The surface that this nanobody covers on its target, a VVA0879 family protein from Actinomycetes, is built mostly from loops, with a little helix among them. It mixes charged side chains with aliphatic and aromatic ones.

Target sequence: MTATTEPRTLTQAELIVEATDRFGADPLKWAFLCPSCGDIATGQDFREALAANPRKHRSGADLTASDIVGQECIGRTLGALLKGQGKYAGRGCDWAAYGLFAGPWTITLPEGRTMHAFPLAPAA

Starting nanobody: QVQLQESGGGLVQAGGSLRLSCAASGNTSNIYAMGWYRQAPGKEREFVAGISYRGPRYADSVKGRFTISRDNAKNTVYLQMNSLKPEDTAVYYCAAEEVDYGDLYWGQGTQVTVSS

Predicted starting complex, target first:
């Protein structure tokens, strides 16, 4: 078994198969592990966090849970990016797979582009 | 937007030290975190070190040898590289992460060559 934070390269189809096999068919239940702080968050967790803390894309469109689950730590929605070093005591942290801590997973999309992601969490 | 300029690269013997600098300019008010990646010939770009308000983080391969620091007043990040090895040879890229949109801005790179 590969350690949960080990680098991996998967296709999108392989990721979907692993997530479905591990967590079932409902994508809101798929859980990802933040390799920086160890927080485990689902799409449902992000929906709830965004409902309380709305965020927007650069285009002005609302950010959704599907845009960020597995791409960044939930703490970025819950206030970990606010000023005041060391004052954030909430859930999660400030890291993102597309930010300075790229990966550790690389996902190959059907059109050939790649993206980075957090690992799927272990089964409960 | 944000522009990043690296400096301090060069040729150094194994066991030696170099200090890289990266200065951010332009619209820097939303830079949340800064850091360093590197890319050796024929390899993918890899994370080296980063720093945010929660402090520094390092790739396992450089822990104990490299130290990142940030001067927030100057929007400048520094990478002190000690005990350099030939496998540290790469182009080192500065990166900056924008807080609101998660954009990652890149510098042009500075070559570090460690001779045996």
């Amino acid at each position: 078994m590969t350690a949960t934070t080990e680098p991996r390269t998967l296709t999108q189809a392989e990721l979907i198969v692993e997530a479905t096999d591990r967590f079932g068919a409902d994508p809101l239940k798929w859980a990802f592990l933040c390799p920086s702080c160890g927080d485990i968050a689902t799409g449902q967790d992000f929906r709830e966090a965004l409902a309380a803390n709305p965020r927007k894309h650069r285009s002005g469109a609302d950010l959704t849970a599907s845009d960020i689950v597995g791409q960044e730590c939930i703490g970025r929605t819950l206030g970990a990016l606010l000023k005041g070093q060391g004052k954030y005591a909430g859930r999660g942290c400030d890291w993102a797979a597309y930010g300075l801590f790229a990966g550790p997973w690389t996902i190959t999309l059907p059109e050939g582009r790649t993206m980075h992601a957090f690992p799927l969490a272990p089964a409960a | 937007q944000v522009q990043l300029q690296e400096s301090g690269g060069g040729l150094v013997q194994a066991g030696g030290s170099l200090r890289l600098s990266c200065a951010a300019s332009g619209n820097t008010s939303n830079i949340y975190a800064m850091g360093w990646y590197r890319q050796a010939p024929g390899k993918e770009r890899e994370f080296v070190a980063g720093i945010s308000y929660r402090g520094p983080r390092y790739a396992d391969s450089v822990k104990g040898r490299f130290t990142i620091s940030r001067d927030n007043a100057k929007n400048t990040v520094y990478l002190q590289m000690n005990s350099l090895k030939p496998e540290d040879t790469a182009v080192y890229y500065c990166a900056a992460e924008e807080v609101d949109y998660g954009d990652l801005y890149w510098g042009q790179g500075t070559q570090v060559t460690v001779s045996s």

Residues are numbered sequentially along each chain, not by an antibody scheme. All structures and effects on binding are computed by a model, and none is measured. Each step edits the current lead, which at first is the starting nanobody. The model cannot place that design on the target with confidence, so its contacts are unknown.

## Step 1: positions 102 and 104

Two edits fall in the binder's CDR3 loop: glycine 102 to glutamate and leucine 104 to glycine. The pair is disfavored by the calculation. It adds a charge and removes a hydrophobic side chain, but no reliable pose emerges to show which matters.

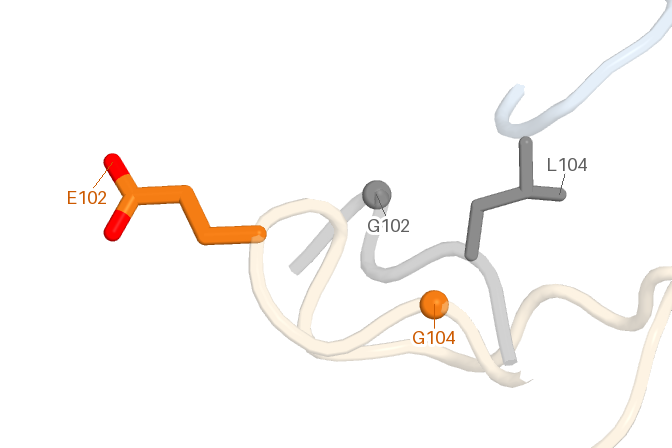
Glycine 102 to glutamate and leucine 104 to glycine, with no target residue near enough to draw; close-ups show old side chains in gray, new ones in orange and target residues in blue. Here and below, any dashes link polar atoms that lie close in one sampled model; only those that persist from model to model count as bonds in the text.

## Step 2: all three binding loops

The edits are tyrosine 32 to leucine and alanine 33 to leucine in CDR1, tyrosine 53 to phenylalanine in CDR2, and leucine 104 to lysine in CDR3. Predicted binding is essentially unchanged. The placement stays uncertain, and the starting design remains the current lead.

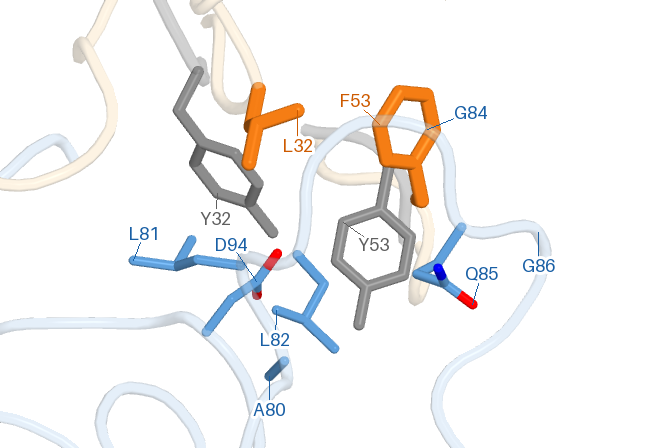
Tyrosine 53 to phenylalanine and tyrosine 32 to leucine, shown with the target's Ala80, Leu81, Leu82 and Asp94.

## Step 3: position 35

At the end of CDR1, the edit is glycine 35 to isoleucine. It is predicted to diminish binding. A branched side chain may crowd a site that had none, though there is no dependable pose to confirm this.

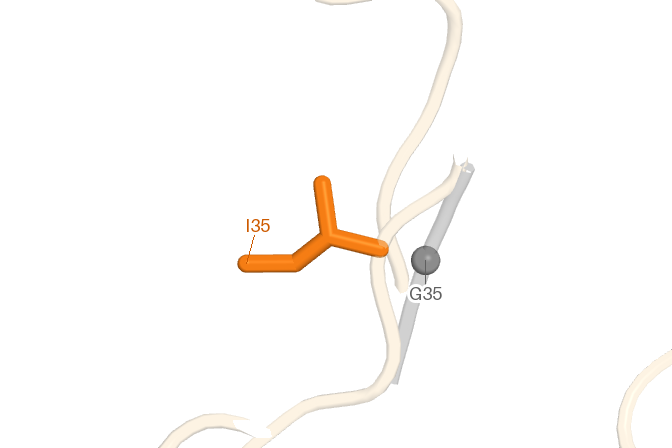
Glycine 35 to isoleucine, with no target residue within drawing range.

## Step 4: position 50

Changing glycine 50 to tyrosine puts a large ring at the start of CDR2. This is computed to be unfavorable, and the binder's position remains unresolved.

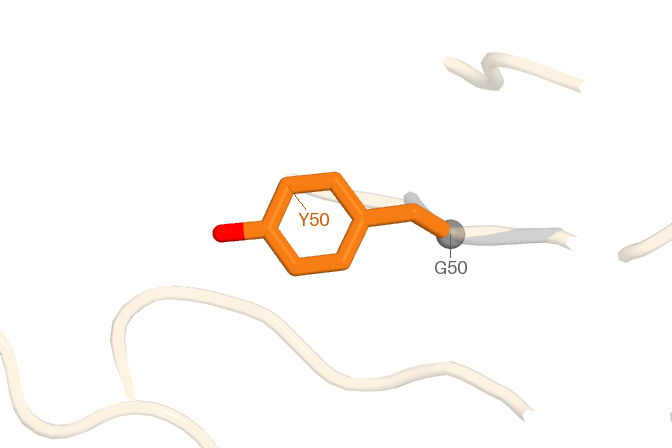
Glycine 50 to tyrosine, with no target residue close enough to show.

## Step 5: positions 50 and 99

Two polar amides enter: glycine 50 to asparagine and, in CDR3, valine 99 to glutamine. The variant is less likely to bind, by the model. With no settled pose, the effects of the two edits cannot be separated.

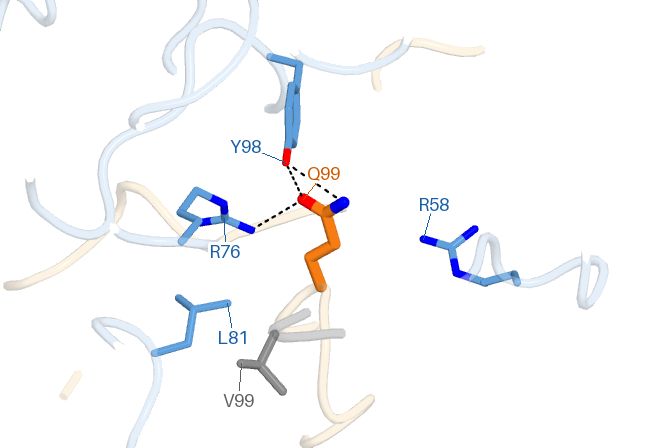
Valine 99 to glutamine, shown with the target's Arg58, Arg76, Leu81 and Tyr98.

## Step 6: position 50

The edit is glycine 50 to leucine. It is predicted to destabilize the complex, whose geometry is still uncertain. Aromatic, polar and aliphatic replacements have now all appeared in disfavored variants, suggesting little room for a side chain here.

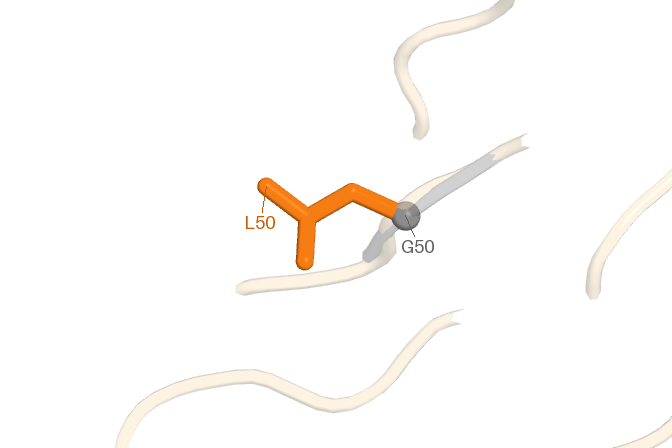
Glycine 50 to leucine, with no target residue near enough to appear.

## Step 7: positions 35, 53, 101 and 102

This step changes glycine 35 to arginine, tyrosine 53 to asparagine, tyrosine 101 to histidine and glycine 102 to threonine. The calculation disfavors the set. No trustworthy contacts are available to explain why.

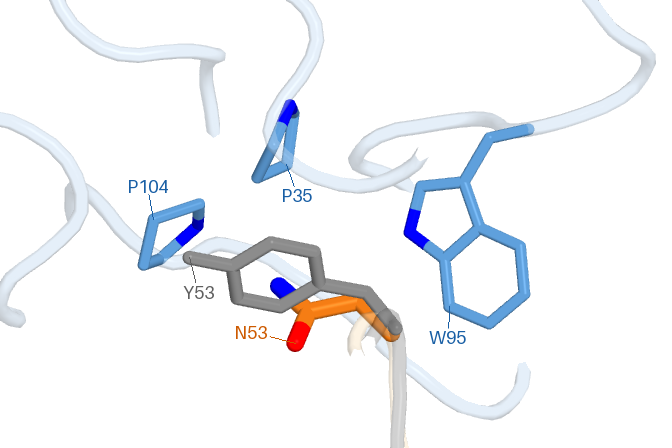
Tyrosine 53 to asparagine, shown with the target's Pro35, Trp95 and Pro104.

## Step 8: positions 35, 51, 103 and 104

The edits are glycine 35 to leucine, isoleucine 51 to valine, aspartate 103 to methionine and leucine 104 to glutamine. Together they are predicted to diminish binding, and the pose stays undefined. Filling position 35 may contribute, as in step 3. The starting design is still the current lead.

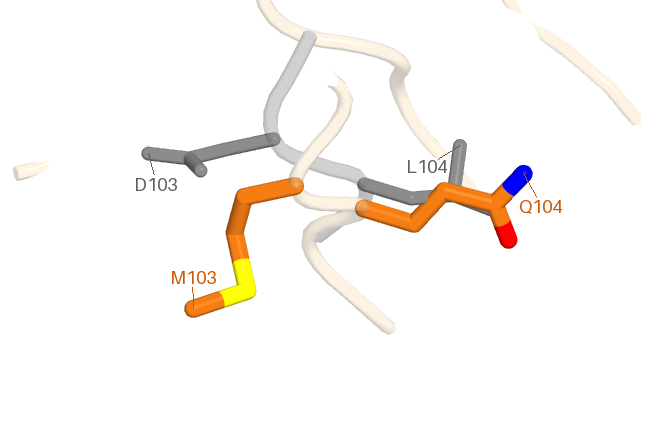
Leucine 104 to glutamine and aspartate 103 to methionine, with no target residue in drawing range.

## Step 9: position 53

In CDR2, the edit is tyrosine 53 to arginine, at a site with no established contacts. It is predicted to boost binding greatly, and the variant becomes the current lead.

The model now places the binder with confidence, and its Arg53 hydrogen-bonds to the backbone of the target's Ala80 and Leu81. Arginine is long and flexible and carries several hydrogen-bond donors. It probably anchors the binder to this loop's carbonyl oxygens in a way that tyrosine cannot.

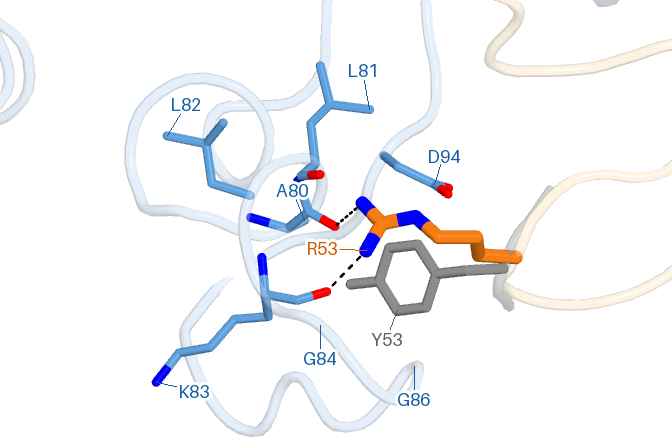
Tyrosine 53 to arginine, shown with the target's Ala80, Leu81, Leu82 and Asp94.

## Step 10: position 32

The edit is tyrosine 32 to methionine. The tyrosine lies against the target's Leu81 and Asp94 and hydrogen-bonds to the latter's side chain and backbone. The change is favored by the calculation and is carried forward.

The binder's Met32 keeps only the packing against the target's Asp94. Elsewhere, the binder's Val99 meets the target's Lys83, while its Arg54 and Tyr101 stop packing against the target's Asp94 and His57, respectively. These contacts do not readily explain the gain.

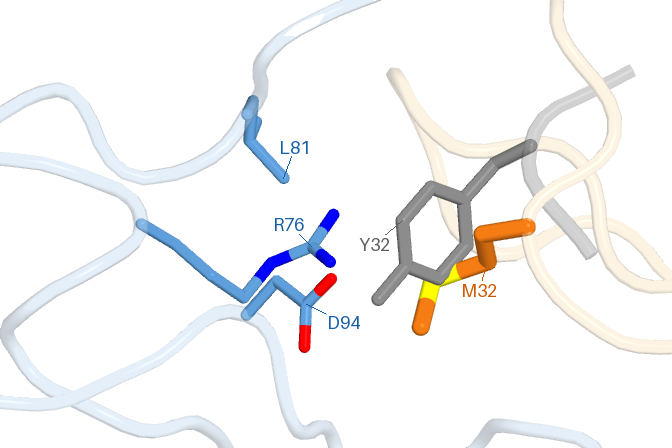
Tyrosine 32 to methionine, shown with the target's Arg76, Leu81 and Asp94.

## Step 11: positions 52 and 105

The edits are serine 52 to tryptophan and tyrosine 105 to aspartate. The serine only grazes the target's Trp95 and Phe101, and the tyrosine makes no lasting contact. The pair is predicted to destabilize the complex and is dropped.

The new tryptophan covers both target rings and hydrogen-bonds to the target's Asp94, while the new aspartate forms a salt bridge with the target's Arg58. However, the binder's Tyr101 loses its packing on that arginine, and its Val99 and Asp100 let go of the target's Lys83. This rearrangement of CDR3 may cost more than the new contacts return.

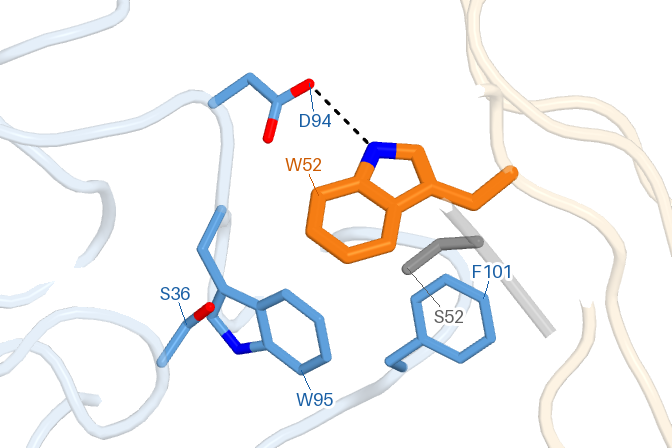
Serine 52 to tryptophan, shown with the target's Ser36, Asp94, Trp95 and Phe101.

## Step 12: positions 32 and 103

This step changes methionine 32 to tyrosine and aspartate 103 to glutamate. The methionine rests on the target's Asp94, and the aspartate forms a salt bridge with the target's Arg58. The combination is computed to be unfavorable, so the current lead stands.

The tyrosine again contacts the target's Leu81 and Asp94, but the longer glutamate hardly engages the target's Arg58, which pairs with the binder's Glu98 instead. Contacts with the target's Arg76 and Lys83 also lapse. Keeping a charge need not preserve a salt bridge, although the reversal of step 10 could also account for the result.

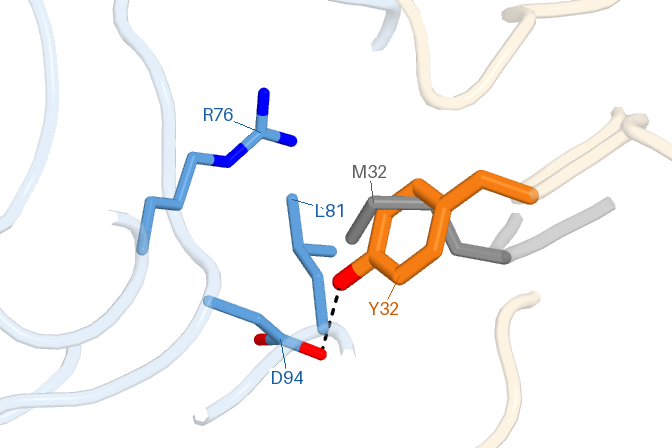
Methionine 32 to tyrosine, shown with the target's Arg76, Leu81 and Asp94.

## Step 13: position 52

The edit is serine 52 to valine, where the serine just brushes the target's Trp95 and Phe101. The variant is less likely to bind, by the model, and is set aside. Valine does pack against both rings, so the contacts leave the loss unexplained. Hydrophobic contact alone seems insufficient here.

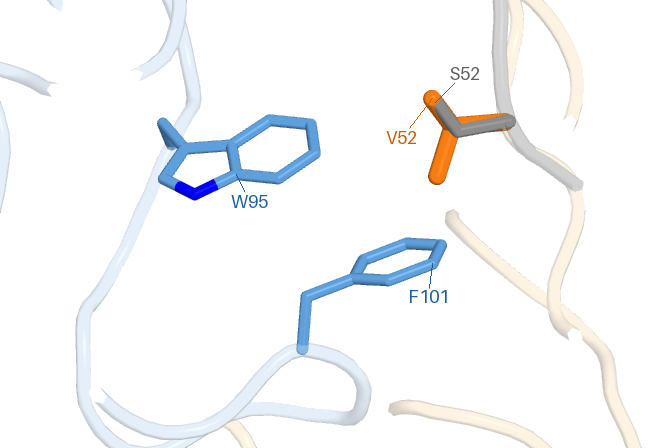
Serine 52 to valine, shown with the target's Trp95 and Phe101.

## Step 14: positions 52 and 57

Both edits lie in CDR2: serine 52 to tryptophan and arginine 57 to serine. The outgoing arginine packs against the target's Trp95 and Phe101, which the outgoing serine scarcely reaches. The pair is predicted to stabilize the complex, giving a new current lead.

The binder's Trp52 spans the target's Trp95, Leu100 and Phe101, while its Ser57 touches only the first of these. The binder's Val99 loses a backbone hydrogen bond to the target's Arg76. A broad indole ring plausibly suits this hydrophobic patch, and step 11 may have suffered from its other edit, but tryptophan is never tested alone.

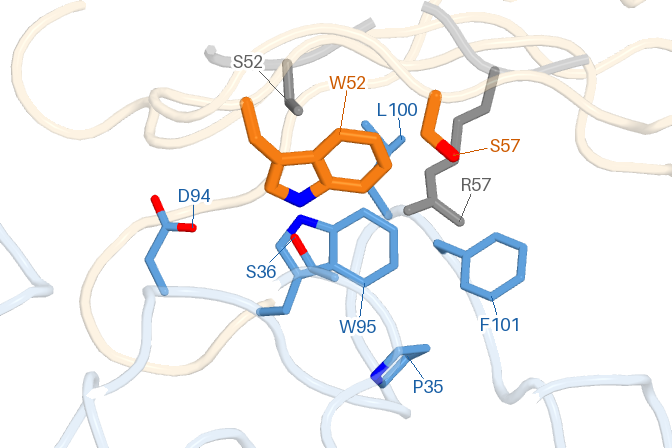
Serine 52 to tryptophan and arginine 57 to serine, shown with the target's Asp94, Trp95, Leu100 and Phe101.

## Step 15: positions 101 and 103

The edits are tyrosine 101 to valine and aspartate 103 to glutamate. Both original residues engage the target's Arg58, the tyrosine by packing and the aspartate by a salt bridge. The calculation strongly disfavors the pair, and it is discarded.

The model can no longer place the binder reliably. An aromatic ring and a carboxylate are complementary partners for arginine, and disturbing both probably loosens the hold of CDR3.

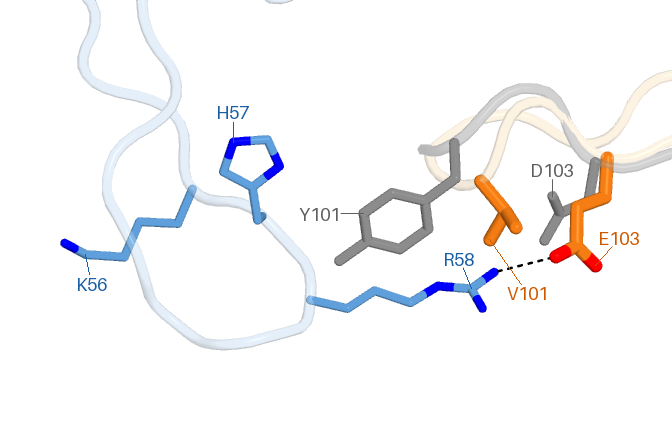
Tyrosine 101 to valine and aspartate 103 to glutamate, shown with the target's Lys56, His57 and Arg58.

## Step 16: positions 32, 57, 100 and 102

The edits are methionine 32 to tyrosine, serine 57 to arginine, aspartate 100 to glycine and glycine 102 to methionine. On the target, the methionine touches Asp94 and the serine touches Trp95. The aspartate skims the target's Arg76, Leu81 and Lys83, and the glycine skims its Arg76, Tyr98 and Gly99. The set is predicted to boost binding and becomes the current lead.

The binder shifts on the surface. Its Met102 packs against the target's Leu63, Ile68 and Tyr98, and the backbone of its Gly100 hydrogen-bonds to the target's Arg55. The restored tyrosine regains the target's Leu81 and a hydrogen bond to Asp94. The restored arginine lies on the target's Trp95 and Phe101 and bonds to the backbone of Leu100 and Phe101. Glycine's flexibility may help methionine reach its hydrophobic site, but no single edit can take the credit.

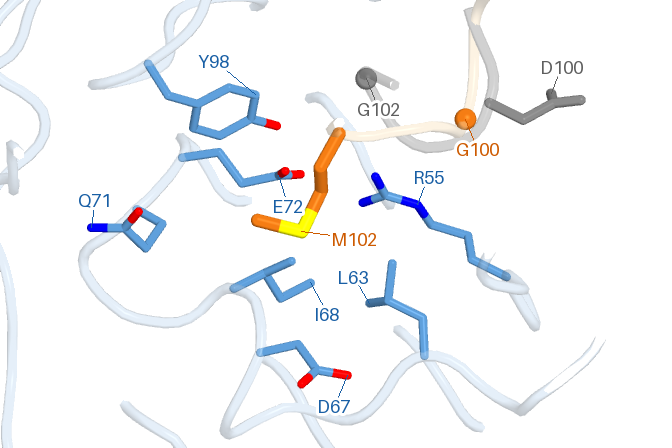
Glycine 102 to methionine and aspartate 100 to glycine, shown with the target's Arg55, Leu63, Ile68 and Tyr98.

## Step 17: positions 52, 53, 101 and 102

This step changes tryptophan 52 to aspartate, arginine 53 to aspartate, tyrosine 101 to serine and methionine 102 to threonine. The first two residues contact the target's Asp94, Trp95 and Phe101 and its backbone from Ala80 to Leu82. The other two contact the target's His57, Arg58, Leu63, Ile68 and Tyr98. The set is computed to be highly unfavorable and is not kept.

No reliable pose survives. Short polar side chains probably cannot replace the lost packing, and aspartate cannot donate hydrogen bonds to backbone carbonyls.

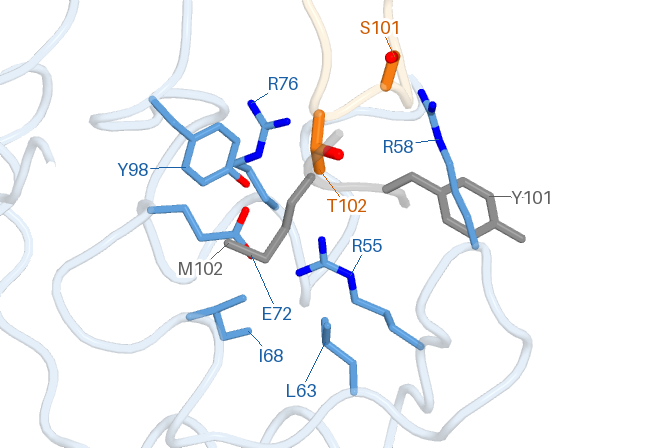
Methionine 102 to threonine and tyrosine 101 to serine, shown with the target's Arg58, Leu63, Ile68 and Tyr98.

## Step 18: position 35

The edit is glycine 35 to tyrosine, where the glycine makes only glancing contact with the target's Leu100. It is predicted to destabilize the complex severely, and the glycine stays.

The new ring packs against that leucine, but the binder's Tyr37 loses its own contact there. The binder's Trp52 and Arg57 also lose hydrogen bonds to the target's Asp94 and Phe101, respectively. Bulk here probably disrupts the neighboring fit, consistent with every earlier replacement of this glycine.

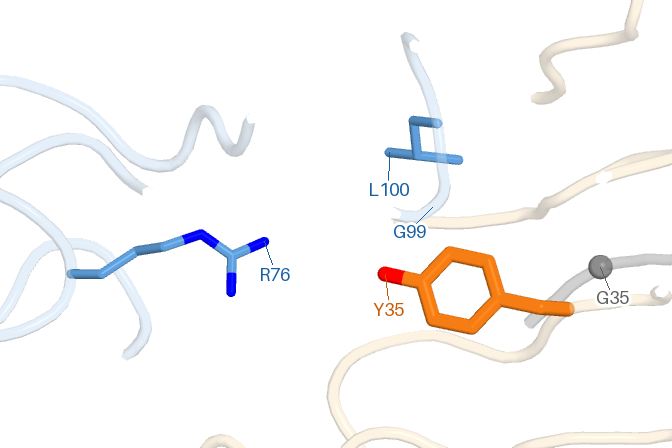
Glycine 35 to tyrosine, shown with the target's Arg76, Gly99 and Leu100.

## Step 19: position 102

The edit is methionine 102 to glutamate. The methionine sits against the target's Leu63, Ile68 and Tyr98. The variant is far less likely to bind, by the model, so the current lead is retained.

Glutamate keeps only the contact with the target's Tyr98, and the binder's framework residues Tyr37 and Phe47 rearrange their contacts. The two side chains are similar in length, so the likely cost is a charge placed in a hydrophobic site.

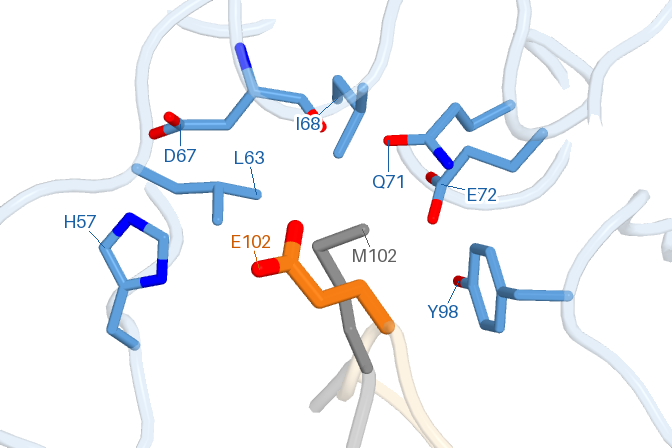
Methionine 102 to glutamate, shown with the target's Leu63, Ile68, Glu72 and Tyr98.

## What the target wants

The best design comes from step 16 and is predicted to bind far better than the start. It carries four net edits: serine 52 to tryptophan, tyrosine 53 to arginine, aspartate 100 to glycine and glycine 102 to methionine.

Final nanobody: QVQLQESGGGLVQAGGSLRLSCAASGNTSNIYAMGWYRQAPGKEREFVAGIWRRGPRYADSVKGRFTISRDNAKNTVYLQMNSLKPEDTAVYYCAAEEVGYMDLYWGQGTQVTVSS

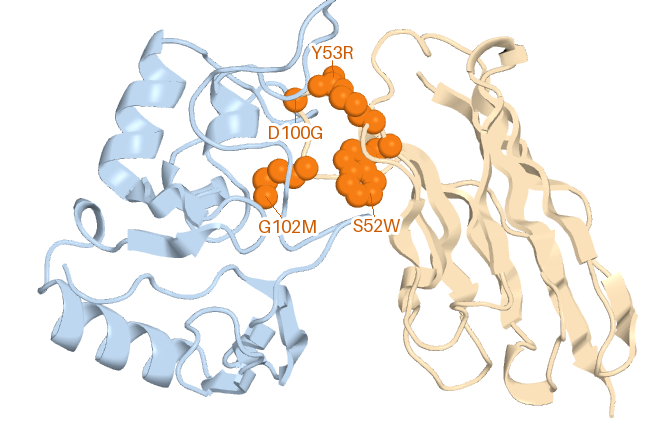
The final complex, with the target in pale blue, the binder in pale orange and the side chains that differ from the start as orange spheres.

The predictions most clearly favor arginine at binder position 53, bonding to the target's backbone from Ala80 to Leu82, and a long hydrophobic side chain at 102, against the target's Leu63, Ile68 and Tyr98. With evidence only from combined edits, they favor tryptophan at 52 over the target's Trp95 and Phe101, glycine at 100, and tyrosine at 101 with aspartate at 103 around the target's Arg58.

In the modelled complex, the binder's Tyr32 and Arg54 engage the target's Asp94, and its Glu97 and Glu98 pair with the target's Arg76 and Arg58, respectively. The binder's Tyr37 and Phe47 cover the target's Leu100. Binder positions 32 and 57 appear more adaptable, since each takes two different residues among the successive leads.

The predictions argue against replacing the binder's Gly35 or Gly50, putting valine at 52, placing a negative charge at 102, or disturbing 101 and 103 together. They favor large side chains where a complementary surface awaits them, and glycine where added bulk appears to upset the surrounding fit.